Researcher: Which surface does this nanobody cover on its target, the transcriptional repressor NrdR from Chloroflexota? Both chains are numbered sequentially, without an antibody numbering scheme.

The target is: MNCPECNNDSNKVIESRESSNSIRRRRECISCNERFTTYEKIHITSITVVKRDWSKQDFSIEKLERSIRIACAKRPINDLDISKLILDVEKEVNSLNQANVESKKIGEIVINKLKKLDDVSYIRFASVYKDFKNLSYFEDELNDLSKK

The starting binder is: QVQLVESGGGVVQPGRSLRLSCAASGSSFTLLVAGWYRQAPGKQRELVASITGSDRSTNYADSVKGRFTISRDNSKNTMYLQMNSLKPEDTAVYYCYALYNTGRTISLENMEDYWGQGTQVTVSS

Predicted complex (target, then binder):
């Protein structure tokens, strides 16, 4: 870890503060006395999706992207907006800082973003993501999921 | 097969009103969502207003909020767009759109969408 001013790799920690998901450290370069702040987070290298029946799958942004793009197929949506939504979903899933994430939570993240982008795409994604038994449950579920 | 037929387009002066109608004919499939889209020359087609099959939820583009109202008459299988205080920026071809569920279960393969042919709305002095 190199000093941002002089590039020396030796420093000392002069203060530490914890938050819920990181440790902030104030550091001082031994060579030039420059003070700088670093953050330490647990890096989760793989996320497991826990499904409703408690089965587990690895989280795959590529699989989620395909599902989102199928839902958006032939819709008048700018491709850049779809790509941004997918990146925002990945960012939010990673920001949970959890190795095991419920599939319901991932679905809620996607659905809330899709509703703002295109109603039809939102409905299509919800139909794939939820296993609805009939149409009245489908409408009730959509209304519930779209509420905060 | 479902057919969507728009009517009510035309040429009007700024500040005037038009009402668009979209009549659906054909099957009695279950409506999931219906709406109006518009496309001006050189621009992408954009959502104007939408309404769910239950009529519980409507959505409007920011540019038309307070001026346009979407509604449905289920007895006539018809959707309306009331367009008040029209501006030159509202000039476009307007398309009605509907998404139906055609099967016993809700799945992508049982969802079918339909577009109308489009009706021209021109707002000029």

Modeller: It covers a largely helical surface, where the target's hydrophobic V120, I123, V128, L135 and F138 lie among the charged R75, D119 and R124. The binder reaches it with all three CDR loops and some framework. Every structure and outcome here comes from computation, with no affinity measured. Each design is compared with the baseline, the best one so far.

Researcher: What does L99M do in CDR3?

Modeller: It is predicted to be very harmful. Leucine only grazes the target's V120 and I123, yet with methionine the binder cannot be placed reliably. Such light contacts don't explain the loss, though branched leucine may help shape the loop.

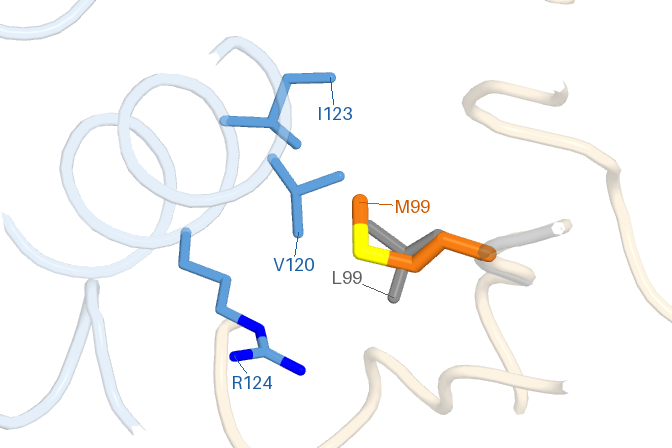
L99M laid onto the earlier pose near V120, I123 and R124, with the old side chain gray, the new one orange and target residues blue. The close-ups each come from a single predicted structure, whose polar contacts are dashed; a bond that most other predictions lack is treated as absent in the text.

Researcher: And N59R, in CDR2?

Modeller: That comes out ahead in the prediction and becomes the baseline. Asparagine hydrogen-bonds to the target's D119. Arginine forms a salt bridge there and reaches the target backbone at K115 and L145, so both charge and length probably help.

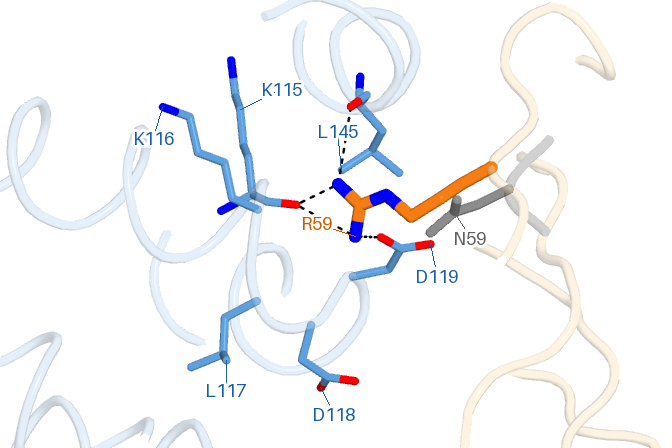
N59R with the target's K115, D119 and L145.

Researcher: What about R56G, in the same loop?

Modeller: The mutation is predicted to be harmless, with no real gain, so the baseline stands. Arginine rests against the target's N143, while glycine makes no lasting contact. The binder's T52 also leaves the target's L142. Apparently these contacts matter little in this design.

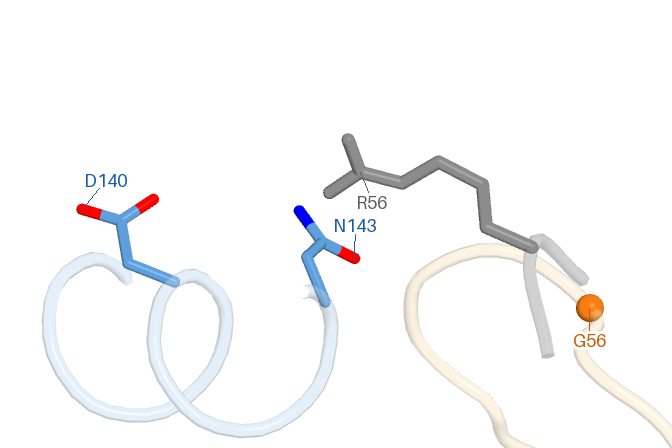
R56G with the target's D140 and N143.

Researcher: How does S57Y in CDR2 fare with Y97N in CDR3?

Modeller: The pair is predicted to be helpful, and both are carried forward. Serine lies against the target's N143; tyrosine also covers E139 and hydrogen-bonds to D140. The binder's T52, G53 and S54 now engage E139 too. Asparagine at 97 keeps the hydrogen bond to the target's R75 but gives up packing against R75 and V120. Neither mutation can take the credit alone.

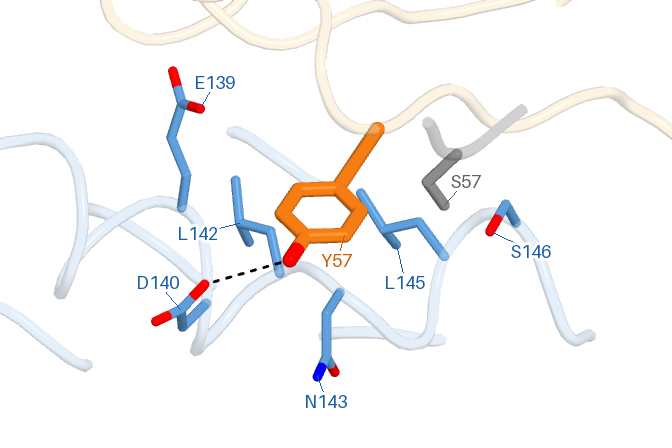
S57Y with the target's E139, D140 and N143.

Researcher: Suppose L32E in CDR1 is combined with L108Q in CDR3?

Modeller: That design comes out far behind in the prediction. Position 32 still meets the target's F138, but now puts a charge against a hydrophobic ring. Glutamine at 108 keeps the backbone hydrogen bond to the target's S127 and the contact with V128, but loses R124. Either loss of hydrophobic character could be costly.

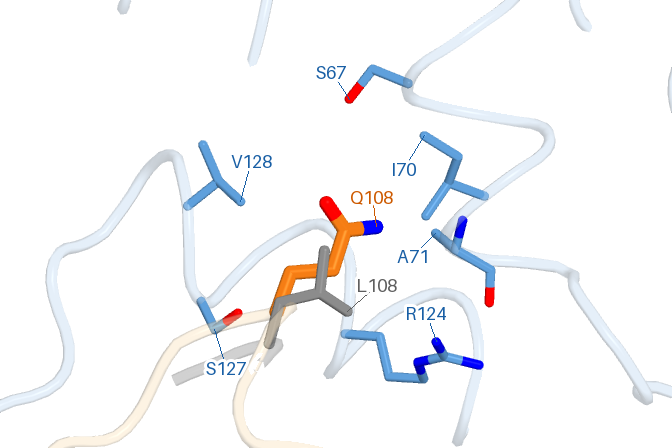
L108Q with the target's R124, S127 and V128.

Researcher: What happens with T58I, in CDR2?

Modeller: It is predicted to be neutral and is not kept. Neither side chain holds on to the target, which may explain the indifference. The binder's R59 picks up the target's S146 without evident benefit.

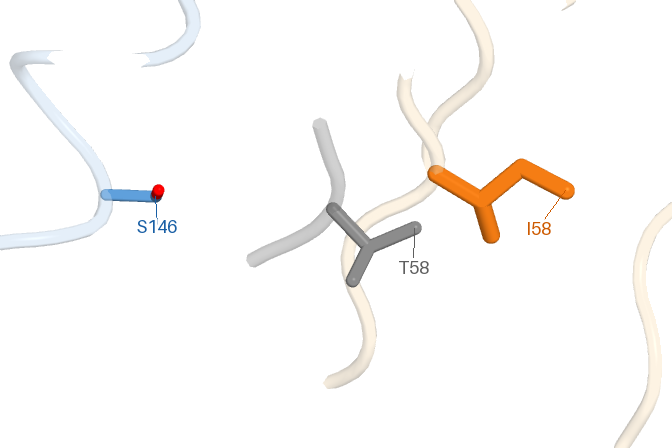
T58I near the target's S146.

Researcher: And Y57F together with I106S in CDR3?

Modeller: Together they are predicted to be very harmful. Phenylalanine still covers the target's E139 and N143 but lacks the hydroxyl that bonds to D140. Isoleucine at 106 nestles against the target's F132 and F138, whereas small, polar serine only skims S127, V128 and F132. The blame can't be divided between them.

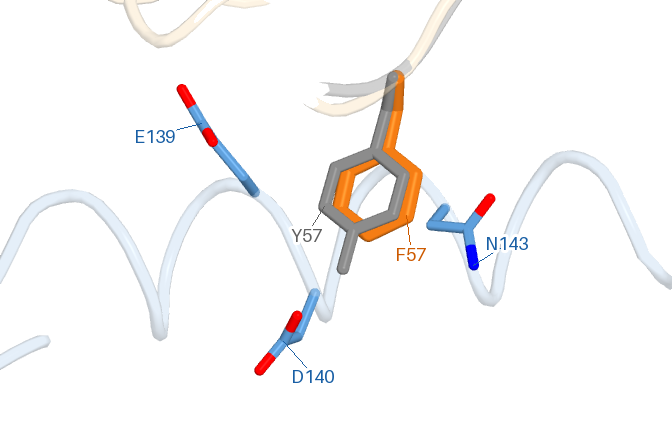
Y57F with the target's E139, D140 and N143, the old binder laid onto the new pose.

Researcher: What about Y57S with R59N?

Modeller: This falls behind in the prediction. Serine merely brushes the target's S146, and asparagine trades the D119 salt bridge for a hydrogen bond. The binder's residues 52 to 54 also release the target's E139. N97 remains, so it does not sustain the baseline's advantage by itself.

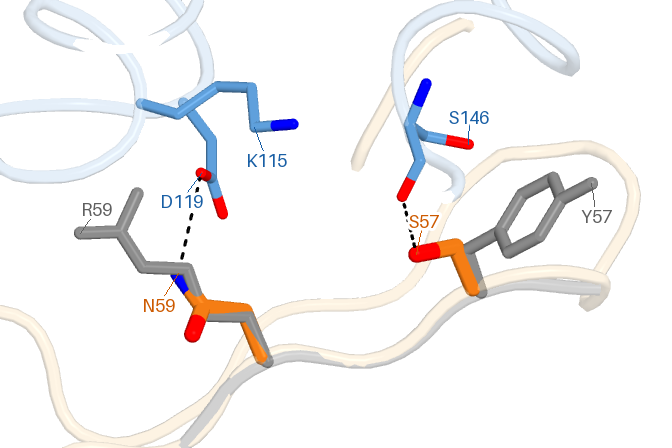
Y57S and R59N with the target's K115, D119 and S146, the old binder laid onto the new pose.

Researcher: How does L32E do alongside S107T in CDR3?

Modeller: The prediction puts it far behind. Glutamate leaves the target's F138 and only grazes L135, while position 107 loses a faint contact with S127. As in the earlier L32E design, CDR2 loses hydrogen bonds to the target's S136, E139 and D140. That makes glutamate the likelier culprit, although it is not isolated.

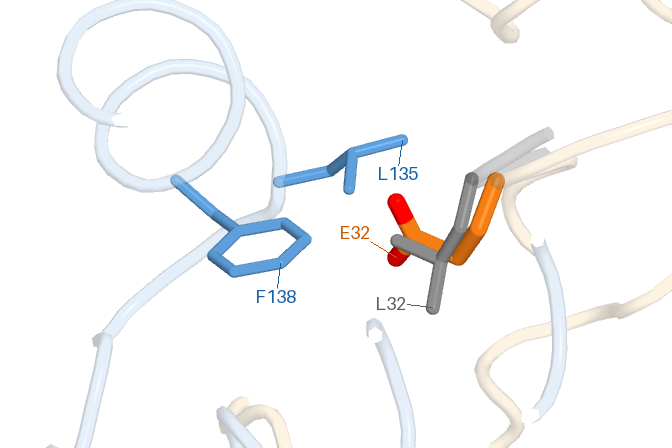
L32E with the target's L135 and F138.

Researcher: And Y57T with L108Q?

Modeller: That combination is predicted to be harmful. Here glutamine keeps leucine's contacts with the target's R124, S127 and V128. Threonine hydrogen-bonds to the target's N143 and meets S146, but gives up E139 and D140, and the binder's residues 52 to 54 again release E139. This suggests the ring at 57 helps seat CDR2, though glutamine may contribute to the loss.

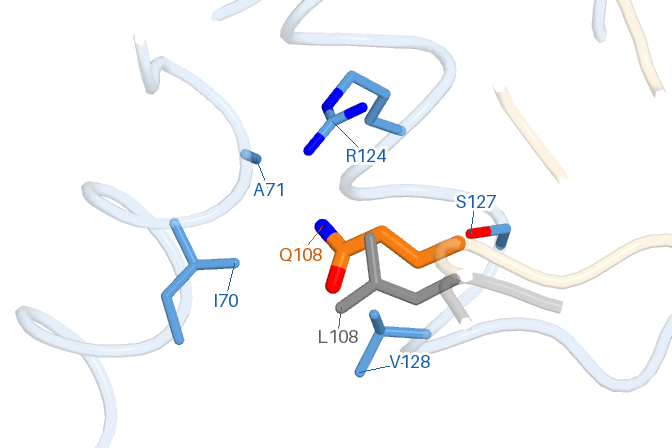
L108Q with the target's I70, A71, R124, S127 and V128.

Researcher: What does R56N do?

Modeller: It comes out far behind in the prediction. In this baseline, arginine hydrogen-bonds to the target's S136 and forms a salt bridge with D140. Shorter, uncharged asparagine does neither, and the loop's neighbouring contacts with E139 go too. R56 seems to have acquired a role it lacked before S57Y and Y97N.

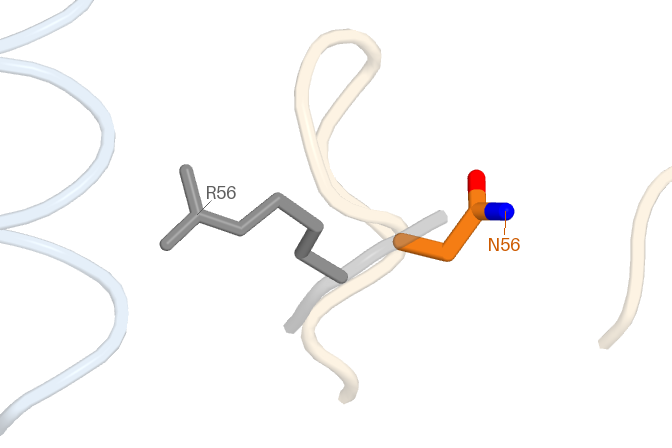
R56N, the old binder laid onto the new pose, with no target residue close enough to draw.

Researcher: What about L32F?

Modeller: Phenylalanine is predicted to be harmful. It keeps the target's F138 and adds L135, but the binder's I106 loses the target's F132, and L108 loses its backbone bond to S127. The bulkier ring may displace CDR3, so hydrophobicity alone seems insufficient.

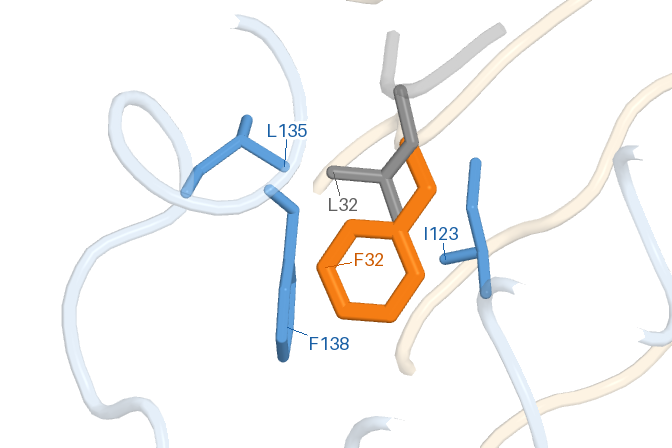
L32F with the target's I123, L135 and F138.

Researcher: And L108W?

Modeller: Tryptophan comes out behind in the prediction. It keeps the target's R124 and S127 and reaches I70 and A71, but no longer lies against V128. Leucine may simply fit this hydrophobic patch better.

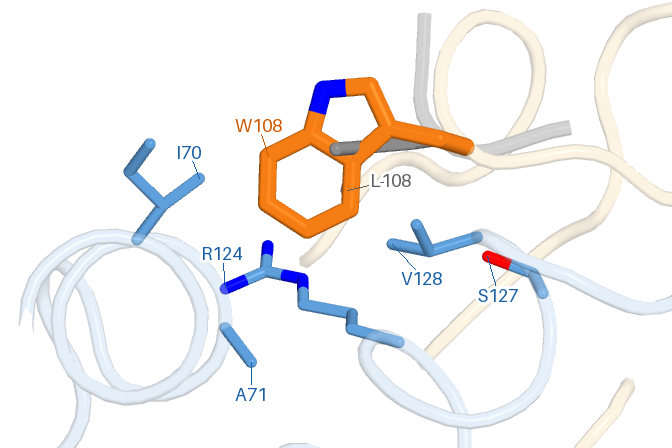
L108W with the target's I70, A71, R124, S127 and V128.

Researcher: How do R59L and L99A fare together?

Modeller: They are predicted to be very harmful. Leucine at 59 cannot supply arginine's salt bridge to the target's D119 or its hydrogen bond to the K115 backbone. Alanine at 99 removes most of a side chain that sits against the target's V120 and I123. The modelled complex is too uncertain to assign new contacts or blame.

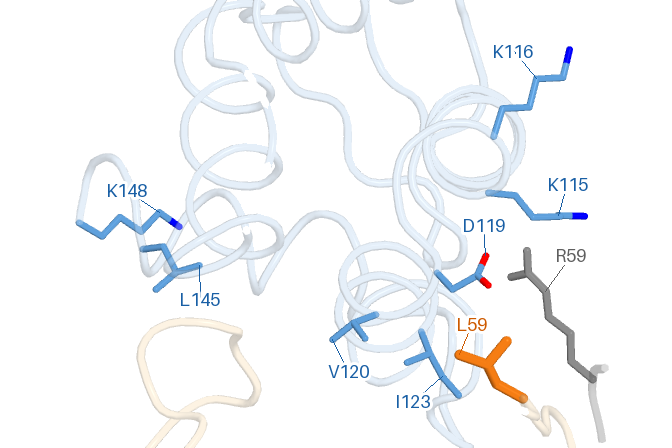
R59L with the target's K115, D119, V120 and I123.

Researcher: What about G53I in CDR2 with L99H?

Modeller: The design lands behind in the prediction. Glycine's backbone hydrogen bond to the target's E139 gives way to isoleucine packing against L135 and E139, and the binder's R56 loses S136 and D140. More polar histidine keeps the target's V120 but swaps I123 for R124. A crowded CDR2, a poorer fit at 99, or both could be responsible.

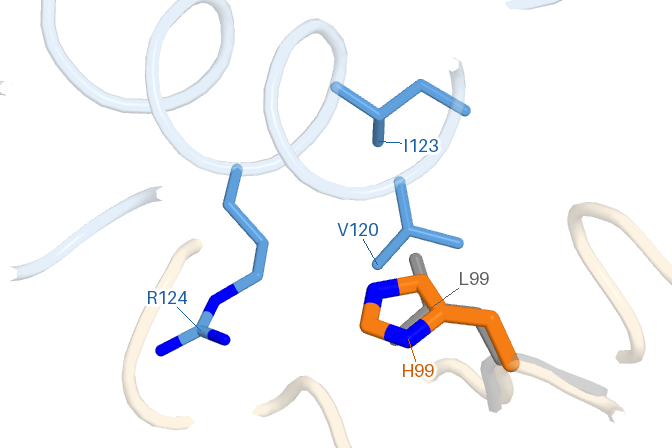
L99H with the target's V120, I123 and R124.

Researcher: And D55E, in CDR2?

Modeller: It is predicted to be helpful and joins the baseline. Neither acid makes a lasting contact with the target, so the effect is presumably indirect. The binder's V33, R59 and D113 gain packing against the target's F138, S146 and R75 respectively, though the contacts don't show why.

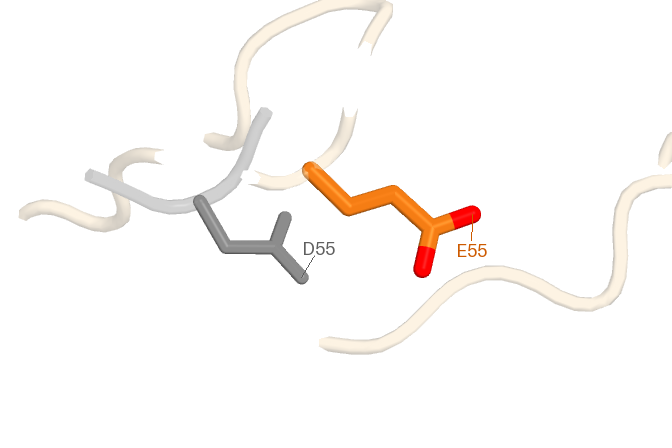
D55E, with no target residue close enough to draw.

Researcher: What does S54D do next door?

Modeller: The prediction leaves it far behind. Serine makes both backbone and side-chain hydrogen bonds to the target's E139, and aspartate keeps neither, plausibly because the like charges repel. The binder's T52 also loses E139, and V33 leaves the target's F138 and L142.

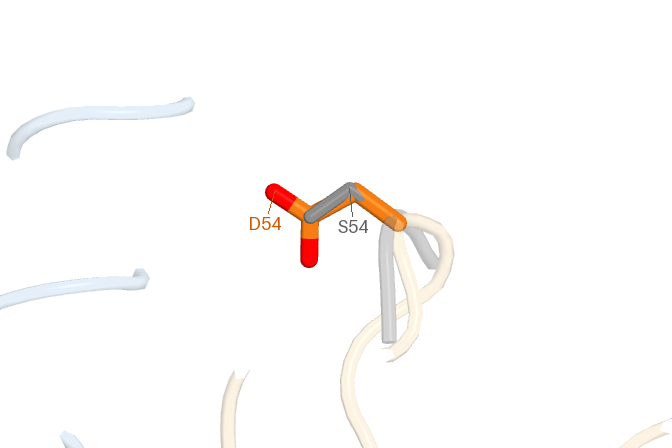
S54D, the old binder laid onto the new pose, with no target residue close enough to draw.

Researcher: And R56G on this baseline?

Modeller: Here it is predicted to be very harmful. Arginine now hydrogen-bonds to the target's S136 and forms salt bridges with E139 and D140, while glycine only brushes E139. The binder's L32 and V33 lose the target's F138 as well. The same mutation was harmless earlier, so its cost evidently depends on the surrounding design.

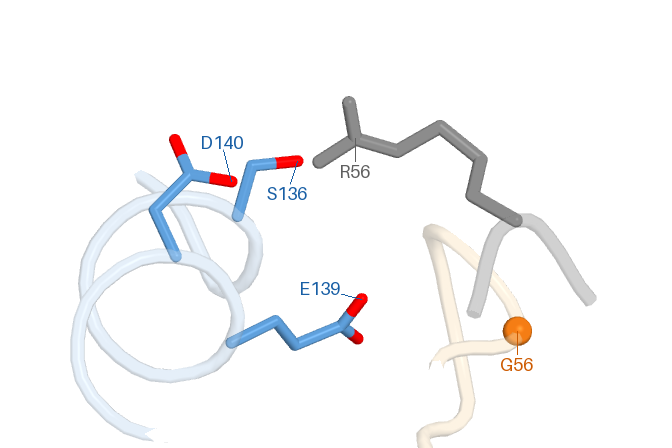
R56G with the target's S136, E139 and D140.

Researcher: Which design is best overall?

Modeller: The one carrying D55E, S57Y, N59R and Y97N. It comes out far ahead of the start in the prediction, with a confidently modelled interface.

Its sequence is: QVQLVESGGGVVQPGRSLRLSCAASGSSFTLLVAGWYRQAPGKQRELVASITGSERYTRYADSVKGRFTISRDNSKNTMYLQMNSLKPEDTAVYYCNALYNTGRTISLENMEDYWGQGTQVTVSS

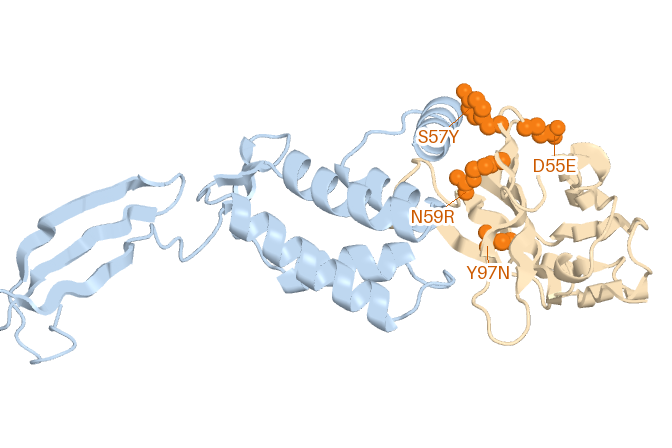
The whole final complex, with the target pale blue, the binder pale orange and side chains that differ from the start as orange spheres.

Researcher: What does this target want from a binder?

Modeller: The predictions favor hydrogen-bond donors and positive charge from CDR2 against the target's acidic residues. That means the binder's R59 at D119, R56 and Y57 at E139 and D140, and small, uncharged G53 and S54 beside E139. Glutamate is preferred to aspartate at 55.

They also favor medium-sized, branched hydrophobic side chains: the binder's L32 and I106 against the target's F138, L99 against V120, and L108 against V128. The binder's Y37, N97 and D113 supply polar partners for the target's R75. The support for G53, N97 and I106 comes only from paired mutations, and Y37 and D113 are never varied.

The predictions argue against an acid at binder position 54 and probably 32, larger rings at 32 or 108, replacing L99 even with methionine, and shortening R56 once it engages the target's acidic patch.